Target, a PilZ domain-containing protein from Shewanellaceae: MPTTEKRRSTRIELDYLKVQLEWTDDNGLPRHQIVSCMDISQIGIRFECPFPFSLGSYVCITFNPGTDIAISVTGQVCRCATQALDTFHVALQINLEDAPQDFGEMN
Starting binder, a nanobody (VHH): QVQLQESGGGLVQAGGSLRLSCAASGSNFRIFLMGWYRQAPGKQRELVAVILGRKTAYADSVKGRFTISRDNAKNTVYLQMDSLRPEDTAVYYCNALVSSGRLAEYWGQGTQVTVSS

In silico complex, binder last:
């Protein structure tokens, strides 16, 4: 192990990030579900879940669910694509105030 | 490649204050969620504070004493630590959830904070 690179950051690739969804279904009932976050972009969050969402639905996503440092954003479903039986990729458009910040030099 | 560099650690007396900084550098990346973790000797690493856009959250043990903030112009996140206690003694790590085509978690090397009684 070389020790001369003390300032290099450790990178851990995430194949699977658990987040909690909360929403109100078409019958007005509160719902919640743990799902896998697949990607995060400047304007949206993509996740995989076992059921579809209607376009325009509001969904609250919580990171670090079940902890005292849980943190949430709300988005509106802008895309829902069937991937396989009981597998859907859903995209939420989130508020610009909550959007990821580009850091570093953009090329 | 993203680099996270912590600074601002040191030795301080109980009741004192320190400000930690975490500077992010690299190219073609987005940072979504940034936070501070700490690890005391013999203990598990624990999450201390997180920032997501304008939203913040804190572990109960530091609420009211620690403040996380960010300066987008400097690509830097801060942890202002006030009313420090000996139990705050730990190595503090900056952590970022980064998207550059795939999700990845980046960790800094850590900075030691020691609070003497």
């Amino acid at each position: 192990m070389p020790t001369t690179e003390k300032r290099r950051s450790t990178r851990i690739e995430l194949d699977y990030l658990k987040v909690q969804l909360e929403w109100t279904d078409d019958n007005g009932l509160p719902r919640h579900q743990i799902v896998s976050c697949m990607d995060i972009s400047q304007i949206g969050i993509r996740f995989e879940c076992p059921f579809p969402f209607s376009l325009g639905s509001y969904v609250c996503i919580t990171f670090n669910p079940g902890t005292d440092i849980a943190i949430s954003v709300t988005g509106q479903v802008c895309r829902c694509a069937t991937q396989a039986l009981d597998t859907f990729h859903v995209a939420l458009q989130i508020n610009l105030e909550d959007a990821p910040q580009d850091f570093g030099e953009m090329n | 490649q993203v680099q996270l560099q912590e600074s601002g650690g040191g030795l301080v007396q109980a009741g004192g204050s320190l400000r930690l900084s975490c500077a992010a550098s690299g190219s073609n990346f987005r940072i979504f969620l940034m936070g501070w973790y700490r690890q005391a000797p013999g203990k598990q690493r624990e999450l201390v504070a997180v920032i997501l856009g304008r939203k913040t959250a804190y572990a109960d043990s530091v609420k009211g004493r620690f403040t996380i903030s960010r300066d987008n112009a400097k690509n830097t996140v801060y942890l202002q630590m006030d009313s420090l206690r000996p139990e705050d003694t730990a190595v503090y790590y900056c952590n970022a959830l980064v998207s550059s085509g795939r999700l990845a978690e980046y960790w800094g090397q850590g900075t030691q904070v020691t609070v003497s009684s």

Every statement here about structure or binding comes from computed predictions; nothing has been measured. Residues are numbered sequentially along each chain, not by an antibody scheme. PilZ domains are best known as receptors for the bacterial second messenger cyclic di-GMP.

The target site combines a strand edge, a nonpolar patch and several charged residues. In the starting model, the binder's CDR3 runs along the target's Thr10 to Leu14, with backbone hydrogen bonds from Leu103 to Leu14 and from Glu105 to Ile12. Phe32 in CDR1 and Leu52 in CDR2 cover the target's Ile40, Ile45, Phe63, Ile71, Val73 and Pro100. Around this patch, the binder's Arg30, Arg54, Lys55 and Arg102 form salt bridges with the target's Asp102, Glu97, Asp98 and Glu13. The target's Phe103 lies against CDR1 and the neighboring framework.

Each trial is compared with the best design so far, the baseline, which is replaced only by a better predicted binder.

Trial 1 is L103V, in CDR3. Leu103 packs against the target's Leu14, Cys37, Met38, Asp39 and Ile40, and its backbone bonds to Leu14. The mutant is a poorer predicted binder, and the baseline stays. Val103 keeps the backbone bond but packs only on Asp39, probably because its shorter side chain fills less of the nonpolar surface.

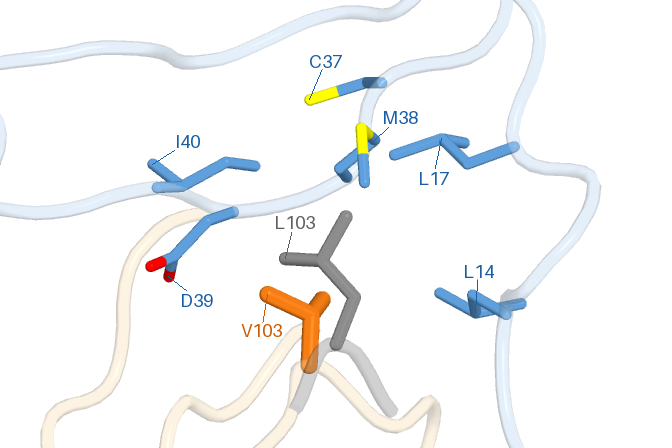
L103V beside the target's Leu14, Met38, Asp39 and Ile40, with the old side chain gray, the new one orange and target residues blue. Only one of the repeated predictions is pictured each time, with dashes for its possible hydrogen bonds; some don't hold up in repeat predictions, and the text doesn't count them.

Trial 2 is S99G, also in CDR3. The Ser99 side chain hydrogen-bonds to the target's Asp39 and to the backbone of Ile40. Predicted affinity rises with the mutation, and Gly99 enters the baseline. Both hydrogen bonds disappear, leaving only slight contact with the same two residues. Arg30 gains a hydrogen bond to Gln42, but the contacts as a whole do not explain the gain.

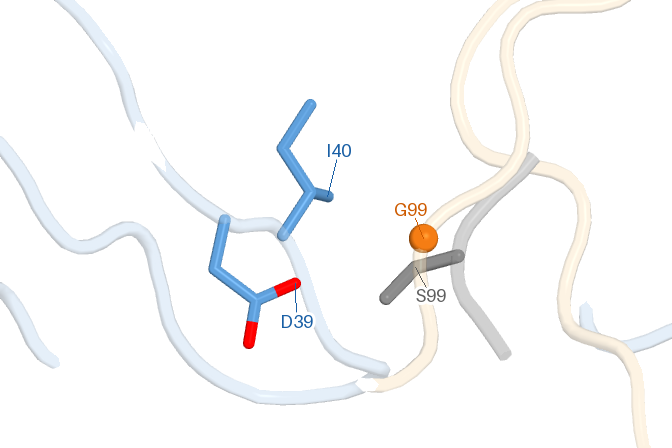
S99G near the target's Asp39 and Ile40.

Trial 3 is L103K, which puts a charged side chain where Leu103 packs on the target's Leu14, Tyr16, Cys37, Met38, Asp39 and Ile40. The mutation is predicted to be deleterious. Lys103 still packs on Leu14, Met38 and Asp39, but its backbone now bonds to Arg11 instead of Leu14. A likely reason is that a charged group is costly to bury against nonpolar neighbors.

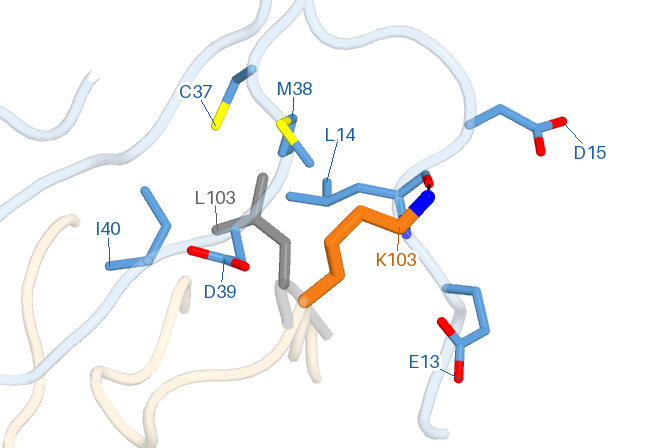
L103K near the target's Leu14, Met38, Asp39 and Ile40.

Trial 4 is G53K/G101M/Y106Q. Gly53, in CDR2, lightly touches the target's Asp98, Ala99 and Pro100. In CDR3, the Gly101 backbone bonds to Asp39, while Tyr106 packs on Arg11 and hydrogen-bonds to it. The combination is computed to be unfavorable. The binder shifts on the target, Lys53 reaches only the edge of Leu96, and neither Met101 nor Gln106 holds a stable contact. Losing the aromatic ring beside Arg11 may contribute, though the three effects are not separated.

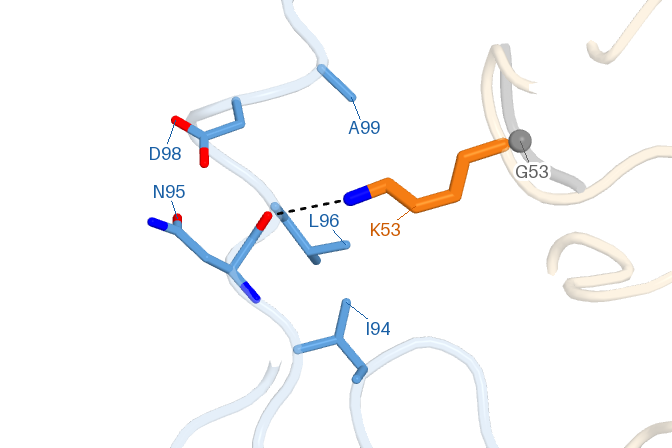
G53K near the target's Leu96, Asp98 and Ala99.

Trial 5 is G26R/K55H/Y106S. Gly26, in CDR1, has no lasting contact. Lys55, in CDR2, packs on the target's Ile71 and Asp98, forms a salt bridge with Asp98 and hydrogen-bonds to the backbone of Ser72. Tyr106 again engages Arg11. Predicted affinity falls sharply. The model gives no reliable placement for this variant, so its new contacts cannot be read. Histidine is a weaker partner than lysine for Asp98, which may be part of the cause.

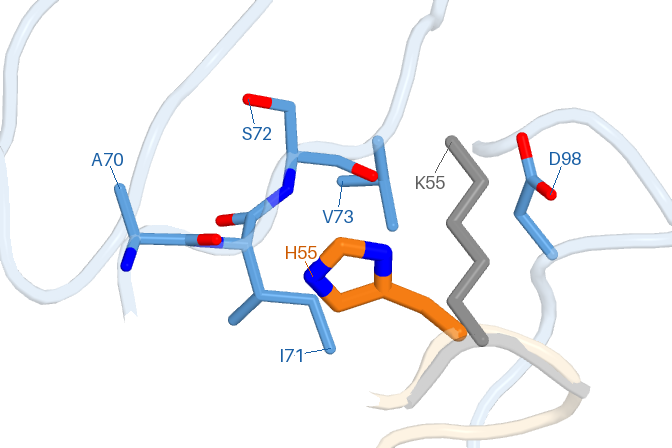
K55H laid onto the earlier design's pose, near the target's Ile71, Ser72 and Asp98.

Trial 6 is R54E, in CDR2, where the Arg54 side chain hydrogen-bonds to the backbone of the target's Glu97. The predicted effect is negative. The binder takes up a different pose, and Glu54 has no stable contact. Reversing the charge close to the acidic Glu97 and Asp98 probably creates repulsion.

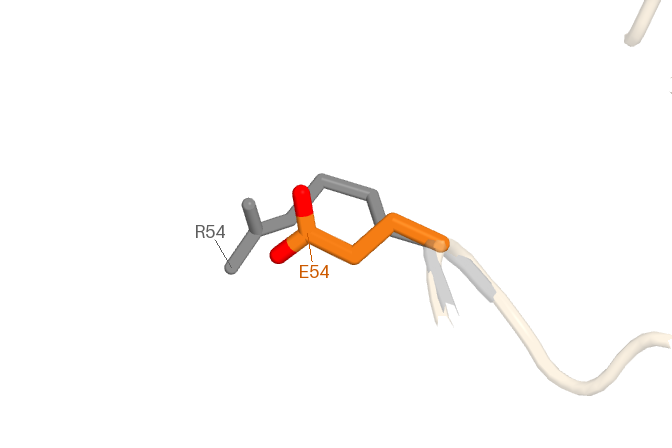
R54E with the old binder laid onto the new pose, where no target residue is close enough to be drawn.

Trial 7 is M34R/R54H/Y106T. Met34, in CDR1, packs on the target's Phe103; Arg54 bonds to the backbone of Glu97, and Tyr106 engages Arg11. The triple mutant is a poorer predicted binder. Arg34 finds no lasting partner, His54 packs on Glu97 and Asp98, and Thr106 only skims Ser9, Thr10 and Arg11. Lys55 also loses its salt bridge with Asp98. Replacing nonpolar Met34 with a charged residue beside Phe103 is one plausible cost among several.

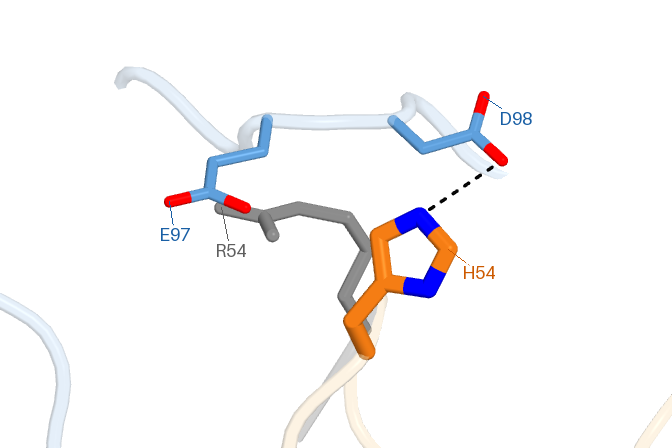
R54H near the target's Glu97 and Asp98.

Trial 8 is F29Y/R30V/L33M, all in CDR1. Phe29 packs on the target's Phe103 and Gly104. Arg30 hydrogen-bonds to Gln42 and forms a salt bridge with Asp102, while Leu33 has slight contact with Phe63 and Ile71. Together the mutations are predicted to be beneficial, and all three join the baseline. Tyr29 now packs on Met106, Val30 on Ser41 and Gln42, and Met33 on Phe63. The longer, flexible methionine may help by reaching Phe63, but no single change can be credited.

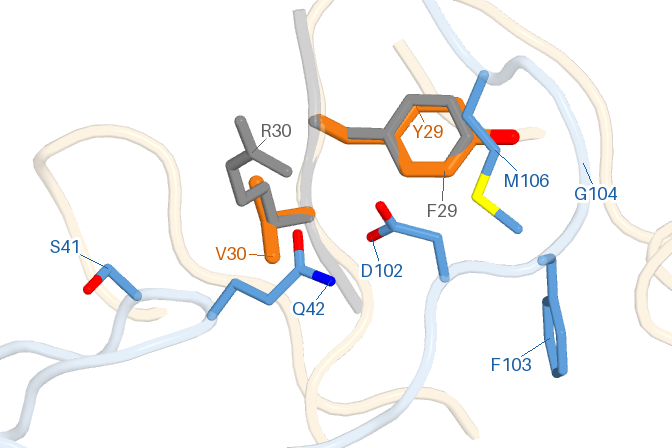
F29Y and R30V near the target's Ser41, Gln42, Asp102, Phe103 and Met106.

Trial 9 is N28E/V50I/K55Y/E105F. Asn28, in CDR1, hydrogen-bonds to the target's Asn107, and Val50, in CDR2, packs on Ile71. Lys55 holds Asp98 and the backbone of Ser72; Glu105, in CDR3, pairs with Ile12 through its backbone and packs on Leu14. The set is computed to be highly unfavorable. No trustworthy pose emerges, so the new contacts are unknown. Loss of the positive charge facing Asp98 may contribute.

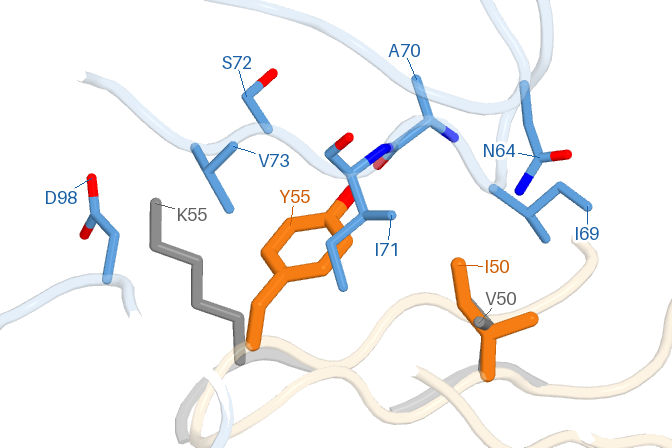
V50I and K55Y laid onto the earlier design's pose, near the target's Ile71, Ser72 and Asp98.

Trial 10 is S27I/F32W/L52N/G53Y. Ser27 and Gly53 have only slight contacts, with the target's Met106 and with Ala99 and Pro100. Phe32 packs on Ile40, Ile45, Phe63, Ile94 and Pro100, and Leu52 on Phe63, Ile71 and Val73. Predicted affinity drops by a large margin. Trp32 keeps Ile40, Ile45 and Phe63 and adds Val73, but loses Ile94 and Pro100. Tyr53 packs on Pro100, Ile27 has no stable contact, and Asn52 only brushes Ile71 and Val73. Polar Asn52 is probably a poor match for that nonpolar surface, though its share is not isolated.

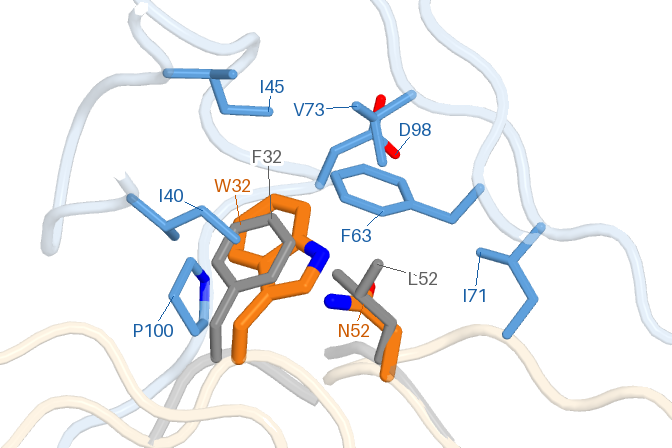
F32W and L52N near the target's Ile40, Phe63, Ile71, Val73 and Pro100.

Trial 11 is V30R/M33L/R54A/G99S. Val30 packs on the target's Ser41 and Gln42, and Met33 on Phe63. Arg54 lightly touches Glu97 and Gln101, as Gly99 does Ile40. The result is a far poorer predicted binder. Arg30 regains a salt bridge with Asp102, and Ser99 regains hydrogen bonds to Asp39 and the backbone of Ile40. Leu33 still packs on Phe63, while Ala54 barely meets Glu97. The pose shifts and Met34 loses Phe103, but these contacts do not account for so large a drop.

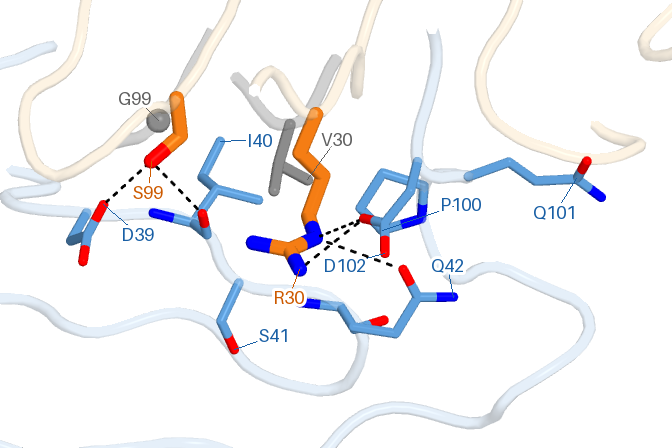
V30R and G99S near the target's Asp39, Ile40, Gln42 and Asp102.

Trial 12 is Y29F/R54A/G99S. Tyr29 packs on the target's Met106, while Arg54 and Gly99 have the same slight contacts as in trial 11. The combination is predicted to be strongly deleterious. Phe29 has no stable contact, Ala54 only grazes Asp98 and Ala99, and Ser99 again bonds to Asp39 and the backbone of Ile40. Lys55 loses its salt bridge with Asp98, a plausible electrostatic cost, but the mutations cannot be ranked.

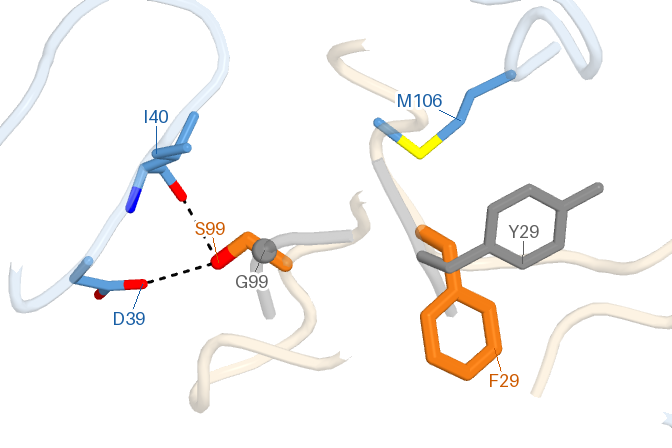
Y29F and G99S near the target's Asp39, Ile40 and Met106.

Trial 13 is V30R/M33L/G101R/E105D. Val30 packs on the target's Ser41 and Gln42, Met33 on Phe63, and Glu105 on Leu14, with a backbone bond to Ile12. Gly101 makes marginal contact with Asp39. The predicted effect is strongly negative. Arg30 has only weak contacts, Leu33 still packs on Phe63, and Arg101 has no lasting one. Asp105 keeps the backbone bond but not the packing on Leu14, perhaps because its side chain is shorter.

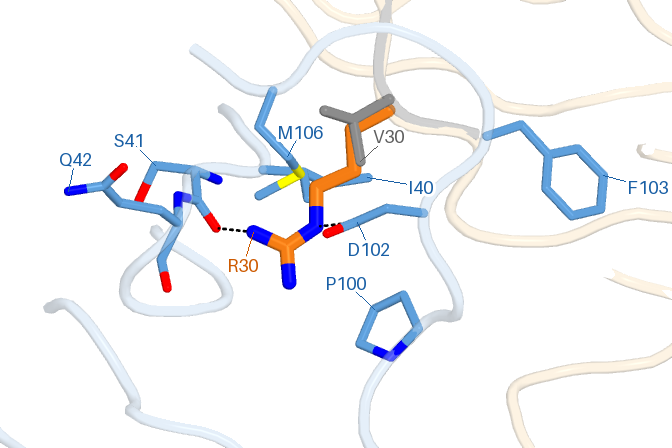
V30R near the target's Ser41, Gln42, Pro100 and Asp102.

Trial 14 is N28T/V30R/Y58L/S100T. Asn28 hydrogen-bonds to the target's Asn107, and Val30 packs on Ser41 and Gln42. Tyr58, in CDR2, lightly touches Asp68 and Ile69; Ser100, in CDR3, does the same to Ile40. The set is a better predicted binder, and all four mutations enter the baseline. Thr28 packs on Phe103, Leu58 keeps its slight contacts, and the Thr100 backbone bonds to Asp39 and Ile40. Arg30 now sits near the like-charged Arg11, which looks unhelpful. The added backbone bonding may outweigh it, but the contributions remain unseparated.

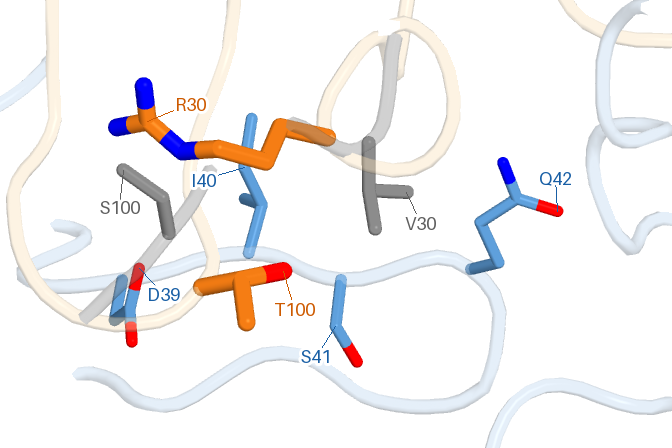
V30R and S100T near the target's Asp39, Ile40, Ser41 and Gln42.

Trial 15 is F32I/T56H/G99Y/R102G. Phe32 packs on the target's Ile40, Phe63, Ile94 and Pro100. Thr56, in CDR2, and Gly99 have slight contacts, with Ile71 and with Asp39 and Ile40. Arg102 forms a salt bridge with Glu13. Predicted affinity falls far below the baseline. Ile32 keeps only Ile40, His56 still just touches Ile71, Tyr99 packs on Asp39, and Gly102 has no stable contact. Lost nonpolar packing and a lost salt bridge are both plausible causes.

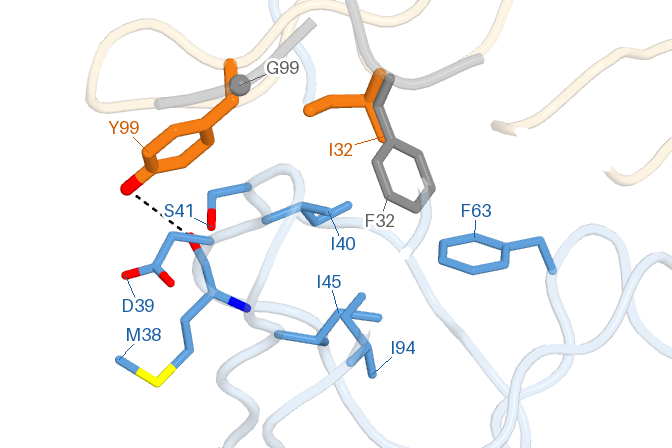
F32I and G99Y near the target's Asp39, Ile40, Phe63 and Ile94.

Trial 16 is A57I, at a CDR2 position where Ala57 packs on the target's Ile69. This single mutation is computed to be very unfavorable. The model finds no dependable placement, so the new contacts are unknown. The bulkier side chain may simply not fit.

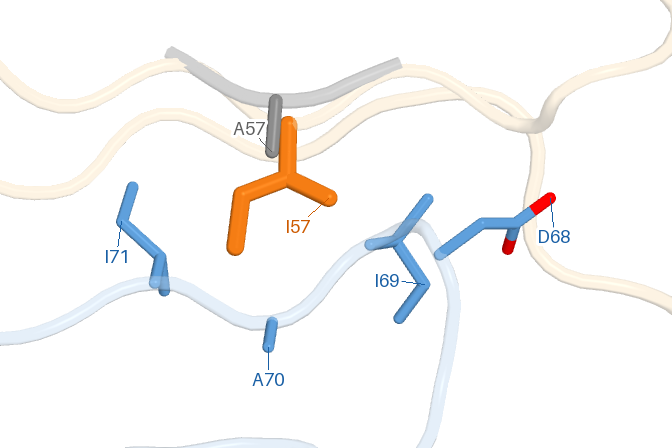
A57I laid onto the earlier design's pose, near the target's Asp68, Ile69 and Ile71.

Trial 17 is A104G, in CDR3, where Ala104 packs on the target's Arg11. The mutation is predicted to be neutral, and the baseline stays. Gly104 has faint contact with Ile12, Glu13 and Leu14, and the framework residues Asn72 and Asn75 lose their hydrogen bonds to the target's Gly104. The small alanine side chain probably contributes little here.

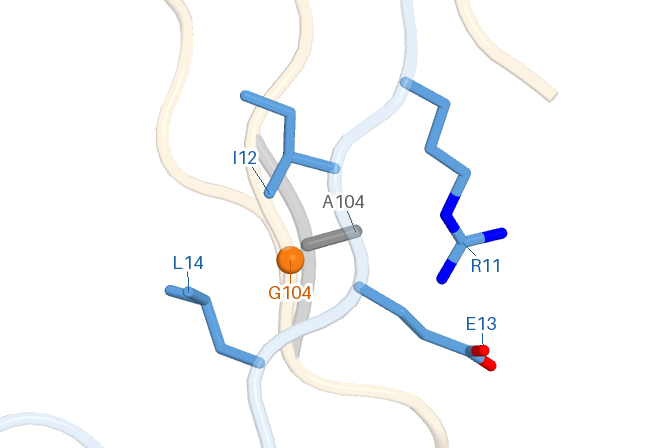
A104G near the target's Arg11, Ile12, Glu13 and Leu14.

Trial 18 is Y29M/V98T/G101R/R102K. The backbones of Tyr29 and Gly101 bond to the target's Gln42 and Asp39. Val98, in CDR3, lightly touches Ile40, and Arg102 forms a salt bridge with Glu13. Predicted affinity is essentially unchanged, so the baseline is kept. Met29 retains its backbone bond and Thr98 its slight contact, while Arg101 only skims Asp39. Lys102 packs on Glu13 and pairs with Asp15, so the preserved positive charge may explain part of the tolerance.

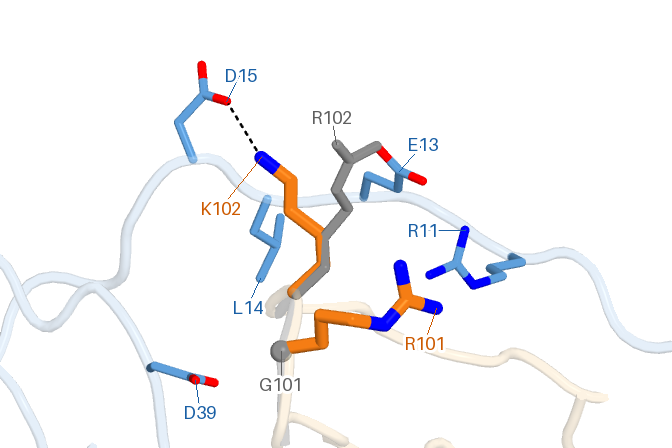
G101R and R102K near the target's Glu13, Asp15 and Asp39.

Trial 19 is F32L/A57N/G101R/A104G. Phe32 packs on the target's Ile40, Phe63, Ile94 and Pro100, Ala57 on Ile69, and Ala104 on Arg11; the Gly101 backbone bonds to Asp39. The combination is a poorer predicted binder. Leu32 keeps Ile40 and Phe63 but loses Ile94 and Pro100. Asn57 still packs on Ile69 and adds a hydrogen bond to the backbone of Ala70, whereas Arg101 and Gly104 have only slight contacts. The smaller, non-aromatic side chain at 32 may account for some of the loss.

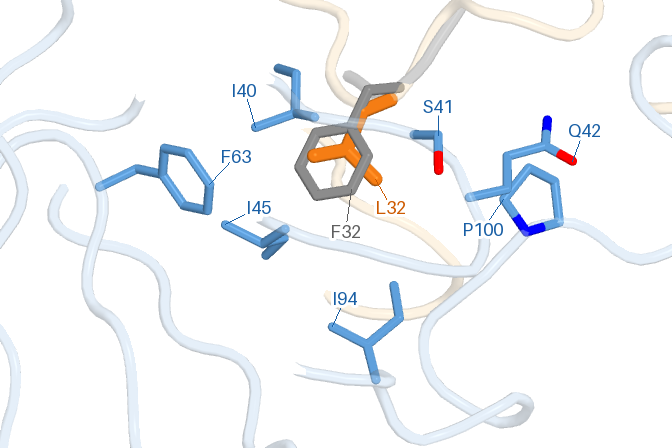
F32L near the target's Ile40, Phe63, Ile94 and Pro100.

The best design is therefore the one from trial 14, predicted to be a far better binder than the start. It carries N28T, F29Y, L33M, Y58L, S99G and S100T, with position 30 back to arginine.

Final binder: QVQLQESGGGLVQAGGSLRLSCAASGSTYRIFMMGWYRQAPGKQRELVAVILGRKTALADSVKGRFTISRDNAKNTVYLQMDSLRPEDTAVYYCNALVGTGRLAEYWGQGTQVTVSS

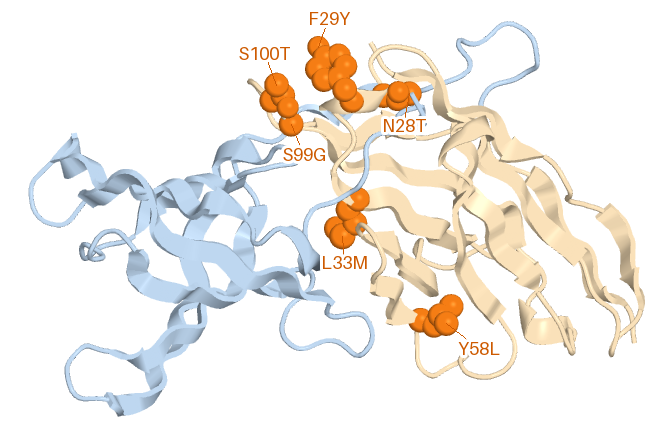
The whole final complex, with the target pale blue, the binder pale orange and the side chains that differ from the start shown as orange spheres.

The predictions favor a binder that lays CDR3 along the target's Thr10 to Leu14 and fills the neighboring nonpolar patch. The clearest single-mutation evidence is at three positions. Position 103 wants leucine, since both the shorter valine and the charged lysine do worse. Position 57 wants a small residue: isoleucine alone is very damaging, and asparagine appears in a losing combination. Position 99 favors glycine over serine, despite the lost hydrogen bonds; serine and tyrosine there later occur only in losing combinations.

Other lessons are less certain because mutations came together. Position 32 appears to need phenylalanine against Ile40, Phe63, Ile94 and Pro100, as tryptophan, isoleucine and leucine all occur in poorer designs. Leucine at 52 and methionine at 34 suit nonpolar surroundings, and polar or charged substitutes are best avoided. Lysine at 55 suits Asp98, and a positive charge at 102 suits Glu13 and Asp15. Tyrosine at 106 is favored beside Arg11. At 54, a negative charge is unfavorable on its own, while the value of arginine over alanine or histidine is less clear.

Some positions allow more freedom. Alanine and glycine are about equal at 104, and position 29 seems to tolerate methionine. Arginine at 101 gives mixed results. Position 30 offers no firm rule, because both valine and arginine appear in improved designs. A hydrogen bond or salt bridge gained in the model is thus no guarantee of better predicted binding; good nonpolar fit and compatible charge are the steadier guides.